Designing a nanobody against ribosomal protein eS17

The target is small ribosomal subunit protein eS17 from Methanopyrus kandleri.

Target sequence: MGKVRPTFVKRPAREIVEKYEEYLTTDFEHNKKVVEIVARPKTKKLRNMIAGYVTHLMRLKERQREEGTE

Starting nanobody, numbered sequentially along the chain: QVQLQESGGGLVQAGGSLRLSCTTSGFTSDSYILSWFRQAPGEEREFVGEILVGVGIARYADSVKGRFTISRDNAKNTFYLQMNSLKTEDTAVYYCARHKGIGGPRSSVSSYDPWGQGTQVTVSS

Computed backbone of the complex, before any changes:
Amino acid sequence: MGKVRPTFVKRPAREIVEKYEEYLTTDFEHNKKVVEIVARPKTKKLRNMIAGYVTHLMRLKERQREEGTE
Amino acid sequence: QVQLQESGGGLVQAGGSLRLSCTTSGFTSDSYILSWFRQAPGEEREFVGEILVGVGIARYADSVKGRFTISRDNAKNTFYLQMNSLKTEDTAVYYCARHKGIGGPRSSVSSYDPWGQGTQVTVSS
């Protein structure tokens, strides 16, 4: 992977997590479908990039919750 | 052109059930959110529930959770709002609408286009 995630991927992904967290999981294939519905990205490549970062953010949130509930 | 039309409203006694329909036309994919709103006289429009169409997951306002269900017909051109255990406070004009996508709160009427024309539901005691 060259550059990991440019701003045109990161910003929409953060917005999606902020607004639609209750529909998202830590599963990439599920999140890909949600991203297509709520963001309507122009290409499959863009969809997958956004969904990848959404999934990353959701996995990070899950780890943070597990640590906070100990 | 994307269009929505509600039907199925009427008069029903408290505790009863009613099913509203939202007929869709001009939609080219299942990549959208469809929502139901209601508006009582003198009130602002209130979010009732939504469905992420391509995924099939629905969510509801707390006031109707467990009593109302959103579903879609097999032909994929009509959505339903099944309303059970109706109360007099459910009396309102009911609307279906499509969410514009990212950018707007799901509870804000400005986040939706198009809207249907509305169908009146009256719940008597």
């Amino acid at each position: 992977m060259g550059k990991v995630r440019p701003t045109f991927v990161k910003r929409p992904a953060r917005e999606i997590v902020e607004k639609y967290e209750e529909y998202l999981t830590t599963d990439f294939e599920h999140n890909k479908k949600v991203v297509e519905i709520v963001a309507r990205p122009k290409t499959k490549k863009l969809r997958n990039m956004i969904a990848g970062y959404v999934t990353h953010l959701m996995r990070l949130k899950e780890r943070q919750r597990e640590e906070g509930t100990e | 052109q994307v269009q929505l039309q509600e039907s199925g409203g009427g008069l029903v006694q408290a505790g009863g059930s009613l099913r509203l329909s939202c007929t869709t036309s001009g939609f080219t994919s299942d990549s959208y959110i469809l929502s139901w709103f209601r508006q009582a006289p003198g009130e602002e429009r209130e979010f009732v529930g939504e469905i992420l169409v391509g995924v099939g997951i629905a969510r509801y306002a707390d006031s109707v959770k467990g009593r109302f269900t959103i579903s879609r017909d097999n032909a994929k051109n009509t959505f339903y709002l099944q309303m059970n255990s109706l109360k007099t406070e459910d009396t309102a004009v009911y609307y279906c609408a499509r969410h514009k996508g990212i950018g707007g709160p799901r509870s804000s009427v400005s986040s939706y286009d198009p809207w249907g024309q509305g169908t009146q539901v009256t719940v008597s005691s």

All structures and binding effects described here are computed predictions, not measurements.

1. Problem: The starting nanobody is the first reference. Quick sanity check on I102L: predicted gain, loss, or wash? Solution: A slight loss, so the reference stays. In CDR3, I102 rests against target E15, I16 and A39, and its backbone hydrogen-bonds to that of target V38. Leucine is the same size but branches farther from the backbone, which may alter the fit. The mutant cannot be placed reliably, so the cause is uncertain.

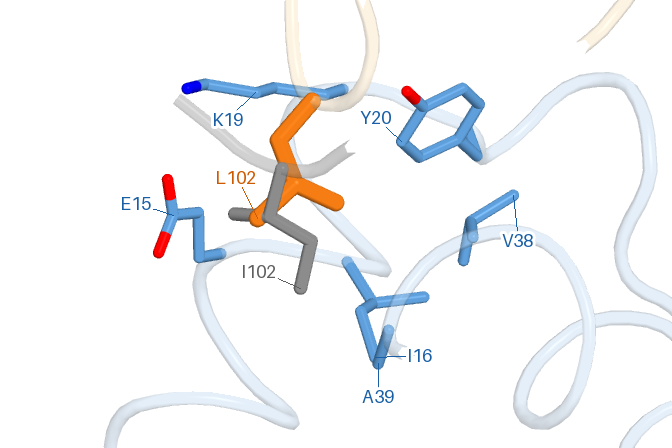
The I102L swap, with the old side chain in gray, the new one in orange, and target E15, I16, K19, Y20, V38 and A39 in blue. The close-ups each come from a single predicted structure, whose polar contacts are dashed; some don't hold up in repeat predictions, and the text doesn't count them.

2. Problem: Is predicted binding better after S31M, or not? Solution: Not better; about unchanged, and the swap is set aside. S31 in CDR1 touches target E36 and makes a backbone hydrogen bond to target R40. Methionine offers a longer, greasier side chain to no evident benefit, and its placement is too uncertain to say why.

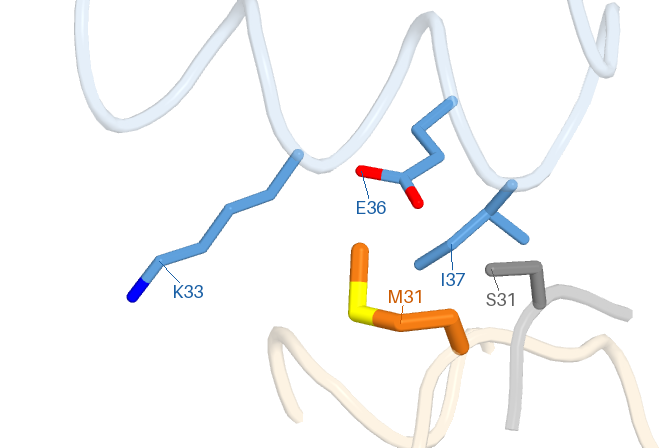
S31M beside target K33, E36 and I37.

3. Problem: Is the interaction with the target likely to be reinforced by L52F/R59Y? Solution: No, it is predicted to be undermined, and the reference stands. Both positions are in CDR2. L52 lies against target Y23 and I37, while R59 touches target Y23 and forms a salt bridge with target E22. Phenylalanine may crowd the hydrophobic patch, and tyrosine lacks the charge for the bridge. The mutant has no dependable structure, and either swap could be responsible.

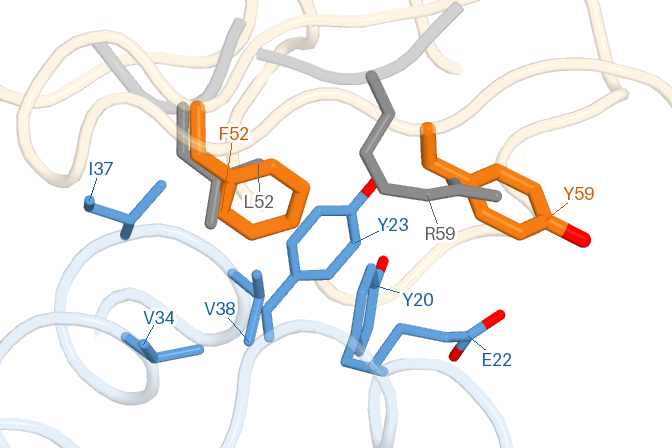
L52F/R59Y with target Y20, E22, Y23, V34, I37 and V38.

4. Problem: Does H99R sacrifice predicted binding strength? Solution: No, modelled strength improves slightly, and this mutant becomes the reference. H99 in CDR3 only grazes target Y20, whereas arginine hydrogen-bonds to it. Farther along the loop, I102 gains a backbone hydrogen bond to target K19. Arginine's longer reach plausibly brings a donor to a tyrosine that histidine could not engage well.

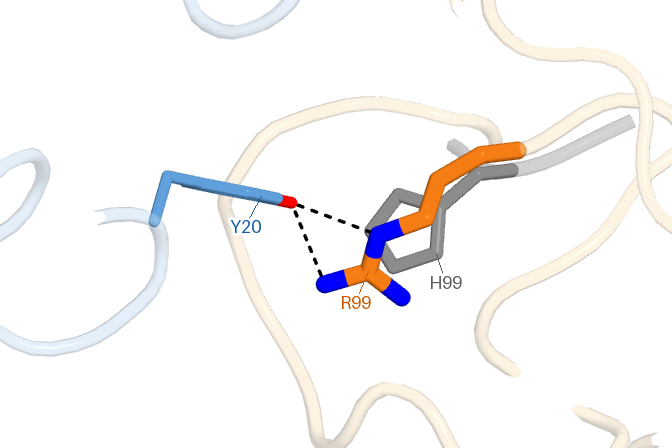
H99R next to target Y20.

5. Problem: Quick sanity check on R59Y/R106F: predicted gain, loss, or wash? Solution: A large loss, so both arginines stay. In the reference, R59 leans on target E22 and Y23, while R106 in CDR3 forms a salt bridge with E22 and hydrogen-bonds to the backbone of target K19. The new contacts cannot be determined, but replacing both positive charges with neutral rings probably leaves the target's glutamate without a partner.

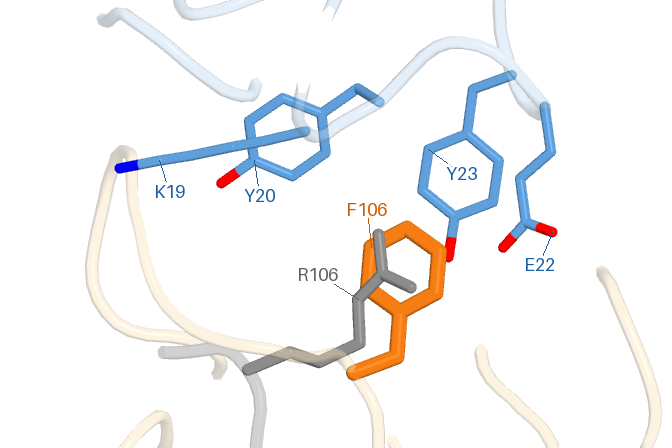
R106F with target K19, Y20, E22 and Y23.

6. Problem: Is predicted binding better after R106Y, or not? Solution: It is worse, and the swap is dropped. This mutant isolates binder position 106. Tyrosine can donate a hydrogen bond but cannot reproduce arginine's salt bridge to target E22, and it may miss the backbone of target K19. No trustworthy pose confirms this, though the result suggests that arginine's charge or reach matters in this reference.

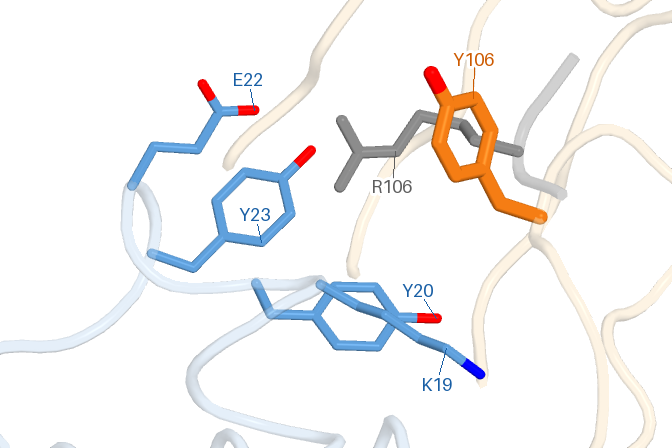
R106Y with target K19, Y20, E22 and Y23.

7. Problem: Is the interaction likely to be reinforced by R59F/R106W? Solution: No, the prediction is that it is severely undermined, and neither swap is kept. Phenylalanine could in principle stack on target Y23, where binder R59 sits. However, neither ring can replace the charge pairing between binder R106 and target E22. The binding geometry is unresolved, but aromatic surface again appears a poor substitute for these arginines.

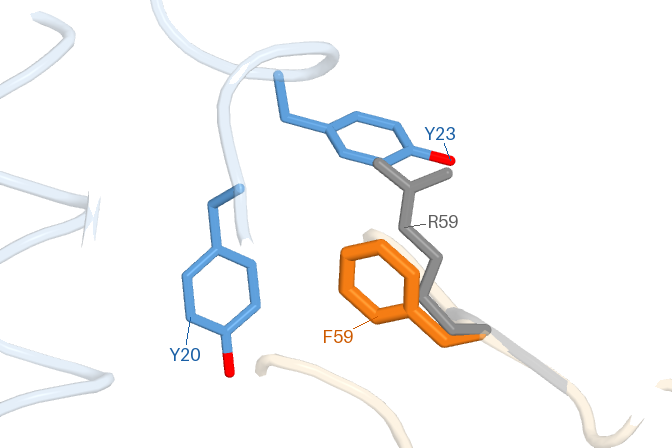
R59F near target Y20 and Y23, with the old binder laid onto the new pose.

8. Problem: Does L52I/I102W sacrifice predicted binding strength? Solution: Yes, a great deal, so the reference is unchanged. Binder L52 fits against target Y23, V34 and I37. Binder I102 meets target E15, I16 and Y20, with backbone hydrogen bonds to target K19 and V38. Isoleucine shifts the branch point at 52, and tryptophan may be too bulky for a loop lying so close to the target. The mutant's pose is uncertain, and the two effects cannot be separated.

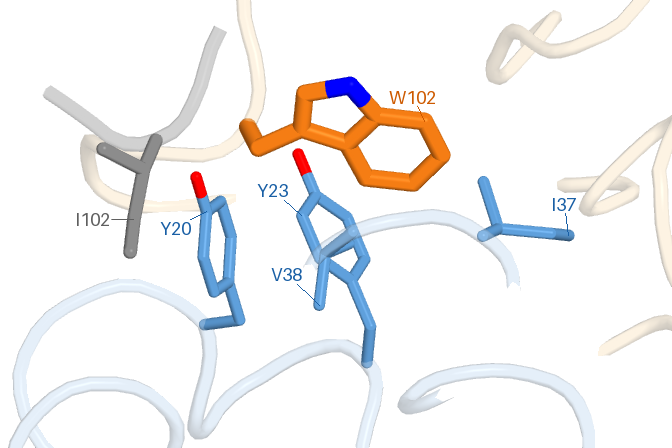
I102W near target Y20, Y23, I37 and V38, with the old binder overlaid on the new pose.

9. Problem: Quick sanity check on S31N/V55L: predicted gain, loss, or wash? Solution: A large gain, and this is the new reference. Binder S31 only brushes target E36, I37 and R40, while asparagine settles against E36 and hydrogen-bonds to it. In CDR2, leucine keeps valine's contacts with target K33 and I37 and adds V34. Binder I102 also picks up target P12, V38 and A39. Slightly longer side chains seem to close gaps along this target helix, although neither swap can be credited alone.

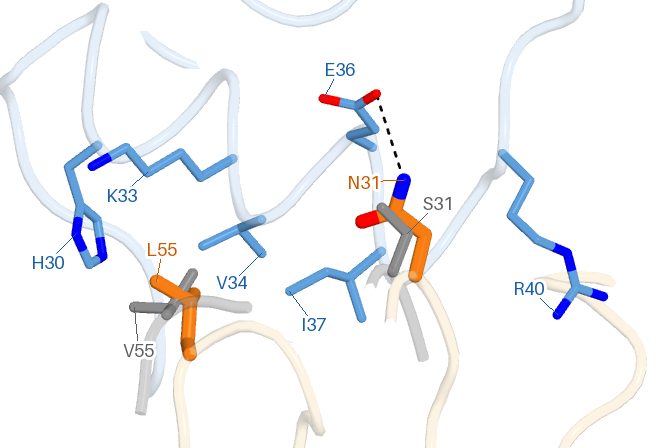
S31N/V55L with target H30, K33, V34, E36, I37 and R40.

10. Problem: Is predicted binding better after N31V/E50R, or not? Solution: It is far worse, and the mutant is discarded. Valine lacks the amide with which N31 hydrogen-bonds to target E36. In CDR2, E50 hydrogen-bonds to target Y23, and arginine there reverses the charge and replaces an acceptor with a longer donor. Either change might disrupt the interface, but no reliable structure shows how.

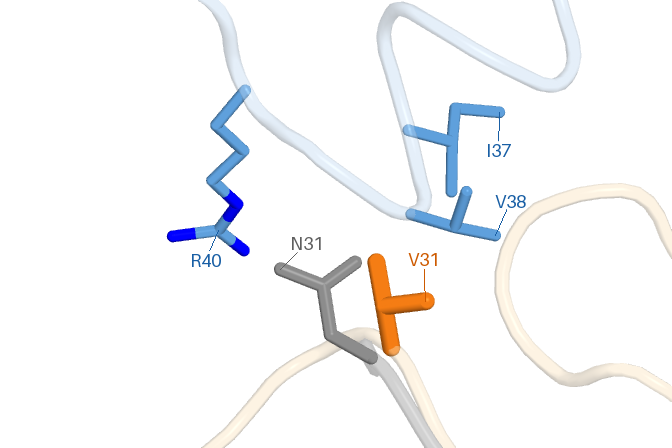
N31V near target I37, V38 and R40, with the old binder superposed on the new pose.

11. Problem: Is the interaction likely to be reinforced by I57L/S111N? Solution: No, it is expected to weaken slightly, so the reference holds. Either side chain at CDR2 position 57 rests on target Y23, and neither at CDR3 position 111 makes lasting contact. Binder L52 gains target V38. Binder R59 trades packing against target E22 for a backbone hydrogen bond to Y23, and binder I102 trades target P12 and I16 for Y20. These mixed shifts give no clear cause.

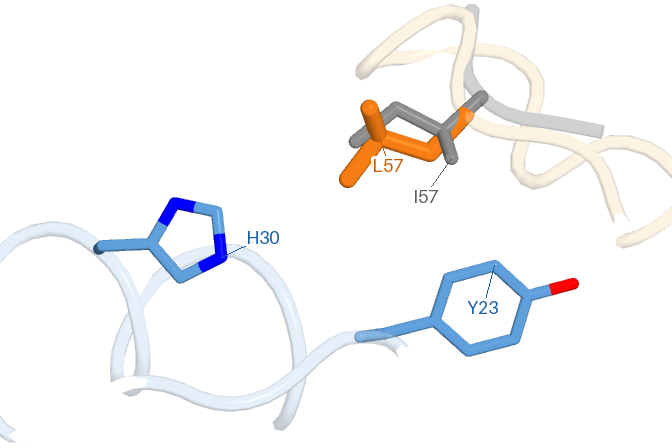
I57L beside target Y23 and H30.

12. Problem: Does V53A/I102L sacrifice predicted binding strength? Solution: No, computed strength is roughly preserved, though the swaps are not adopted. CDR2 position 53 has no stable target contact before or after. L102 keeps isoleucine's contacts with target P12, E15, I16, K19 and A39 but loses V38. Binder R99 gains a backbone hydrogen bond to target R40, while N31 loses its bond to target E36, L55 its contact with target V34, and R59 its packing against target E22. The interface apparently absorbs these changes.

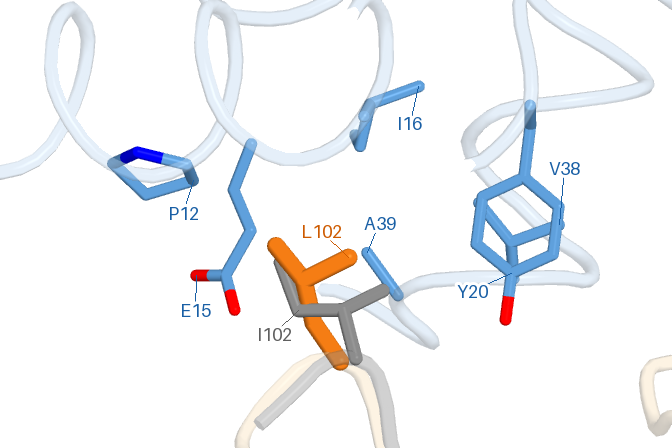
I102L among target P12, E15, I16, Y20, V38 and A39.

13. Problem: Quick sanity check on N31H: predicted gain, loss, or wash? Solution: A wash, so asparagine stays. Histidine likewise touches target E36 and hydrogen-bonds to it, so its ring seems able to stand in for the amide. Binder L55 reaches target H30, and binder R59 and I102 gain hydrogen bonds to target Y23 and V38, respectively. Binder K100 loses its backbone bond to target R40.

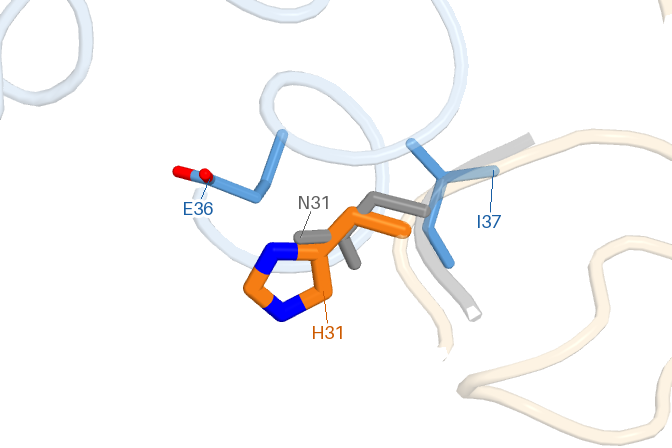
N31H beside target E36 and I37.

14. Problem: Is predicted binding better after N31G/I102L, or not? Solution: It is much worse, and the reference remains. Glycine gives up the packing and hydrogen bond with target E36 and merely skims target I37 and R40. L102 loses packing against target P12 and V38, and its backbone bond moves from target K19 to V38. Binder I33 shifts from target Y20 and V38 to I37, which binder L52 releases. Since I102L is tolerated in mutant 12, glycine is the likelier cause, perhaps because it loosens CDR1.

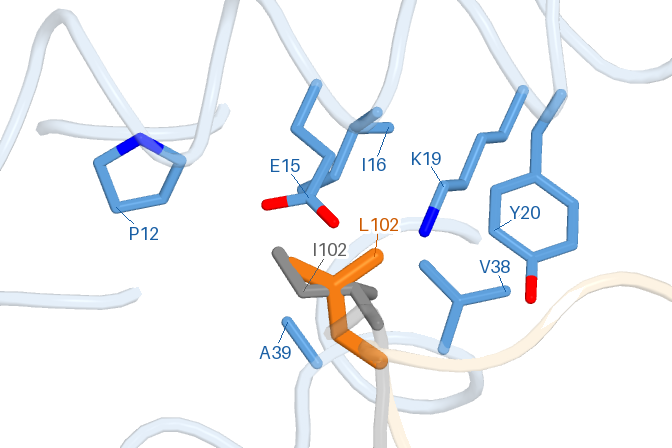
I102L among target P12, E15, I16, K19, Y20, V38 and A39.

15. Problem: Is the interaction likely to be reinforced by I33V? Solution: No, it is predicted to stay much as it is, and isoleucine is retained. I33 in CDR1 spans target Y20 and V38. The shorter valine keeps only V38, which binder L52 now touches too. That added hydrophobic contact may compensate, or the lost one may contribute little.

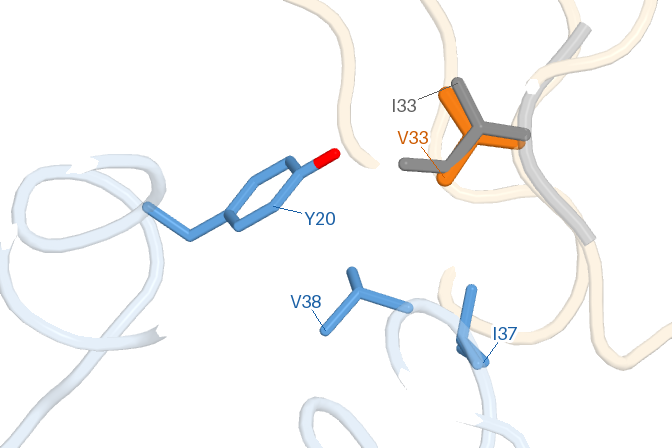
I33V with target Y20, I37 and V38.

16. Problem: Does N31Y sacrifice predicted binding strength? Solution: No, modelled strength is about the same, and the reference is kept. Tyrosine lies across target E36 and I37 without asparagine's hydrogen bond, and binder K100 loses its backbone bond to target R40. The bond to E36 therefore looks dispensable, with broader packing possibly making up for it.

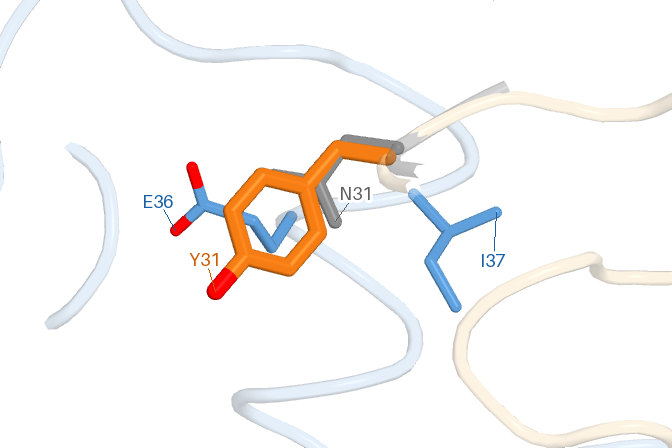
N31Y beside target E36 and I37.

17. Problem: Quick sanity check on I102L/S107D: predicted gain, loss, or wash? Solution: A gain, and both swaps enter the reference. L102 keeps the contacts with target P12, E15, I16 and A39 and the backbone bond to K19, but both it and binder I33 lose target V38. CDR3 position 107 has no persistent target contact as either residue, so the contacts do not explain the gain. Aspartate might steady the loop or offset nearby positive charge, but it is not tested alone.

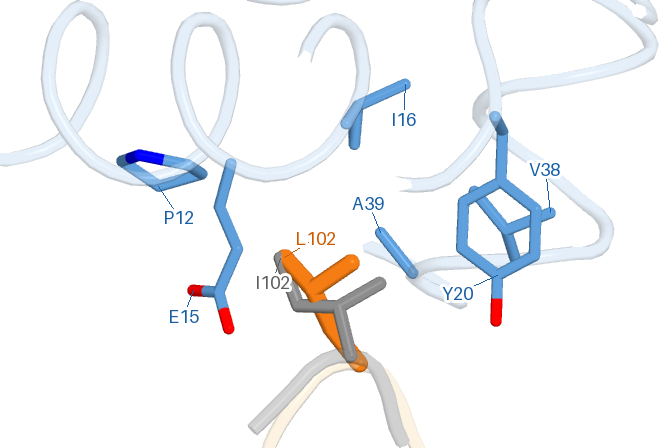
I102L with target P12, E15, I16, Y20, V38 and A39.

18. Problem: Is predicted binding better after I57L/P105S, or not? Solution: Better, yes, and this mutant becomes the reference. L57 rests on target Y23 as isoleucine does, and CDR3 position 105 makes no sustained contact either way. Binder R59 gains hydrogen bonds to target Y23 and the backbone of target K19, while binder R106 lets go of K19. Binder I33 regains target V38, and binder E50 no longer sits near the like-charged target E22. Because I57L brings no gain in mutant 11, removing the proline may be what lets the loops settle, though neither swap is isolated.

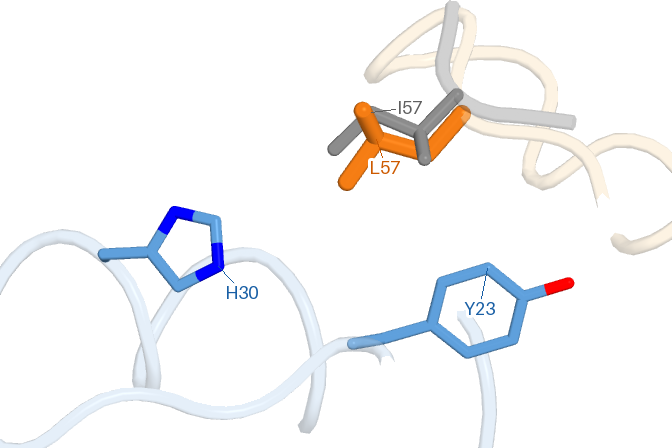
I57L with target Y23 and H30.

The best design overall is mutant 18, which carries S31N/V55L/I57L/H99R/I102L/P105S/S107D. It is predicted to bind far better than the start, and its interface is modelled with confidence.

Final sequence: QVQLQESGGGLVQAGGSLRLSCTTSGFTSDNYILSWFRQAPGEEREFVGEILVGLGLARYADSVKGRFTISRDNAKNTFYLQMNSLKTEDTAVYYCARRKGLGGSRDSVSSYDPWGQGTQVTVSS

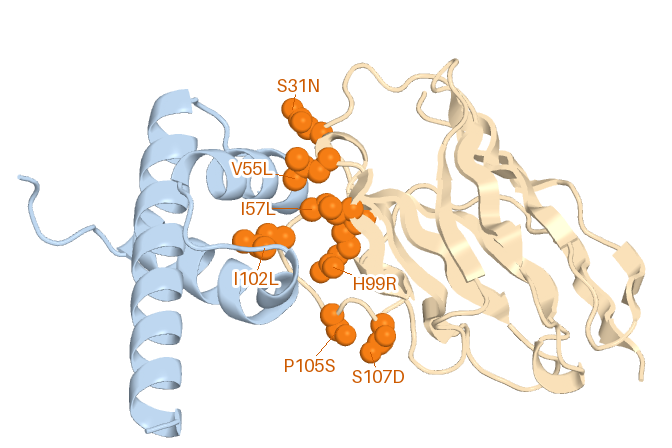
The whole final complex, with the target in pale blue, the binder in pale orange and side chains that differ from the start as orange spheres.

The predictions favor a binder that covers the target's helical surface with medium-sized aliphatic side chains. Binder L52, L55 and L57 together cover target Y23, K33, V34 and I37. Binder I33 meets target Y20 and V38, and valine does about as well. At binder position 102, isoleucine or leucine fits against target P12, E15, I16 and A39, with leucine's merit depending on the rest of the sequence.

They also favor polar partners around that patch: binder E50 for target Y23, R59 for target E22, and R99 for target Y20, supported by CDR3 backbone bonds to target K19 and R40. Binder position 31 does best with a side chain that rests on target E36, and asparagine, histidine and tyrosine serve about equally. Binder R106 is worth keeping, since replacing it weakens predicted binding in an earlier reference, although it is not among the final contacts. CDR3 positions 105 and 107 may help without steadily touching the target.

The predictions disfavor aromatic rings at binder position 106. They also count against rings at 52, 59 and 102, isoleucine at 52, arginine at 50, and glycine or valine at 31, though each of these warnings rests on paired swaps.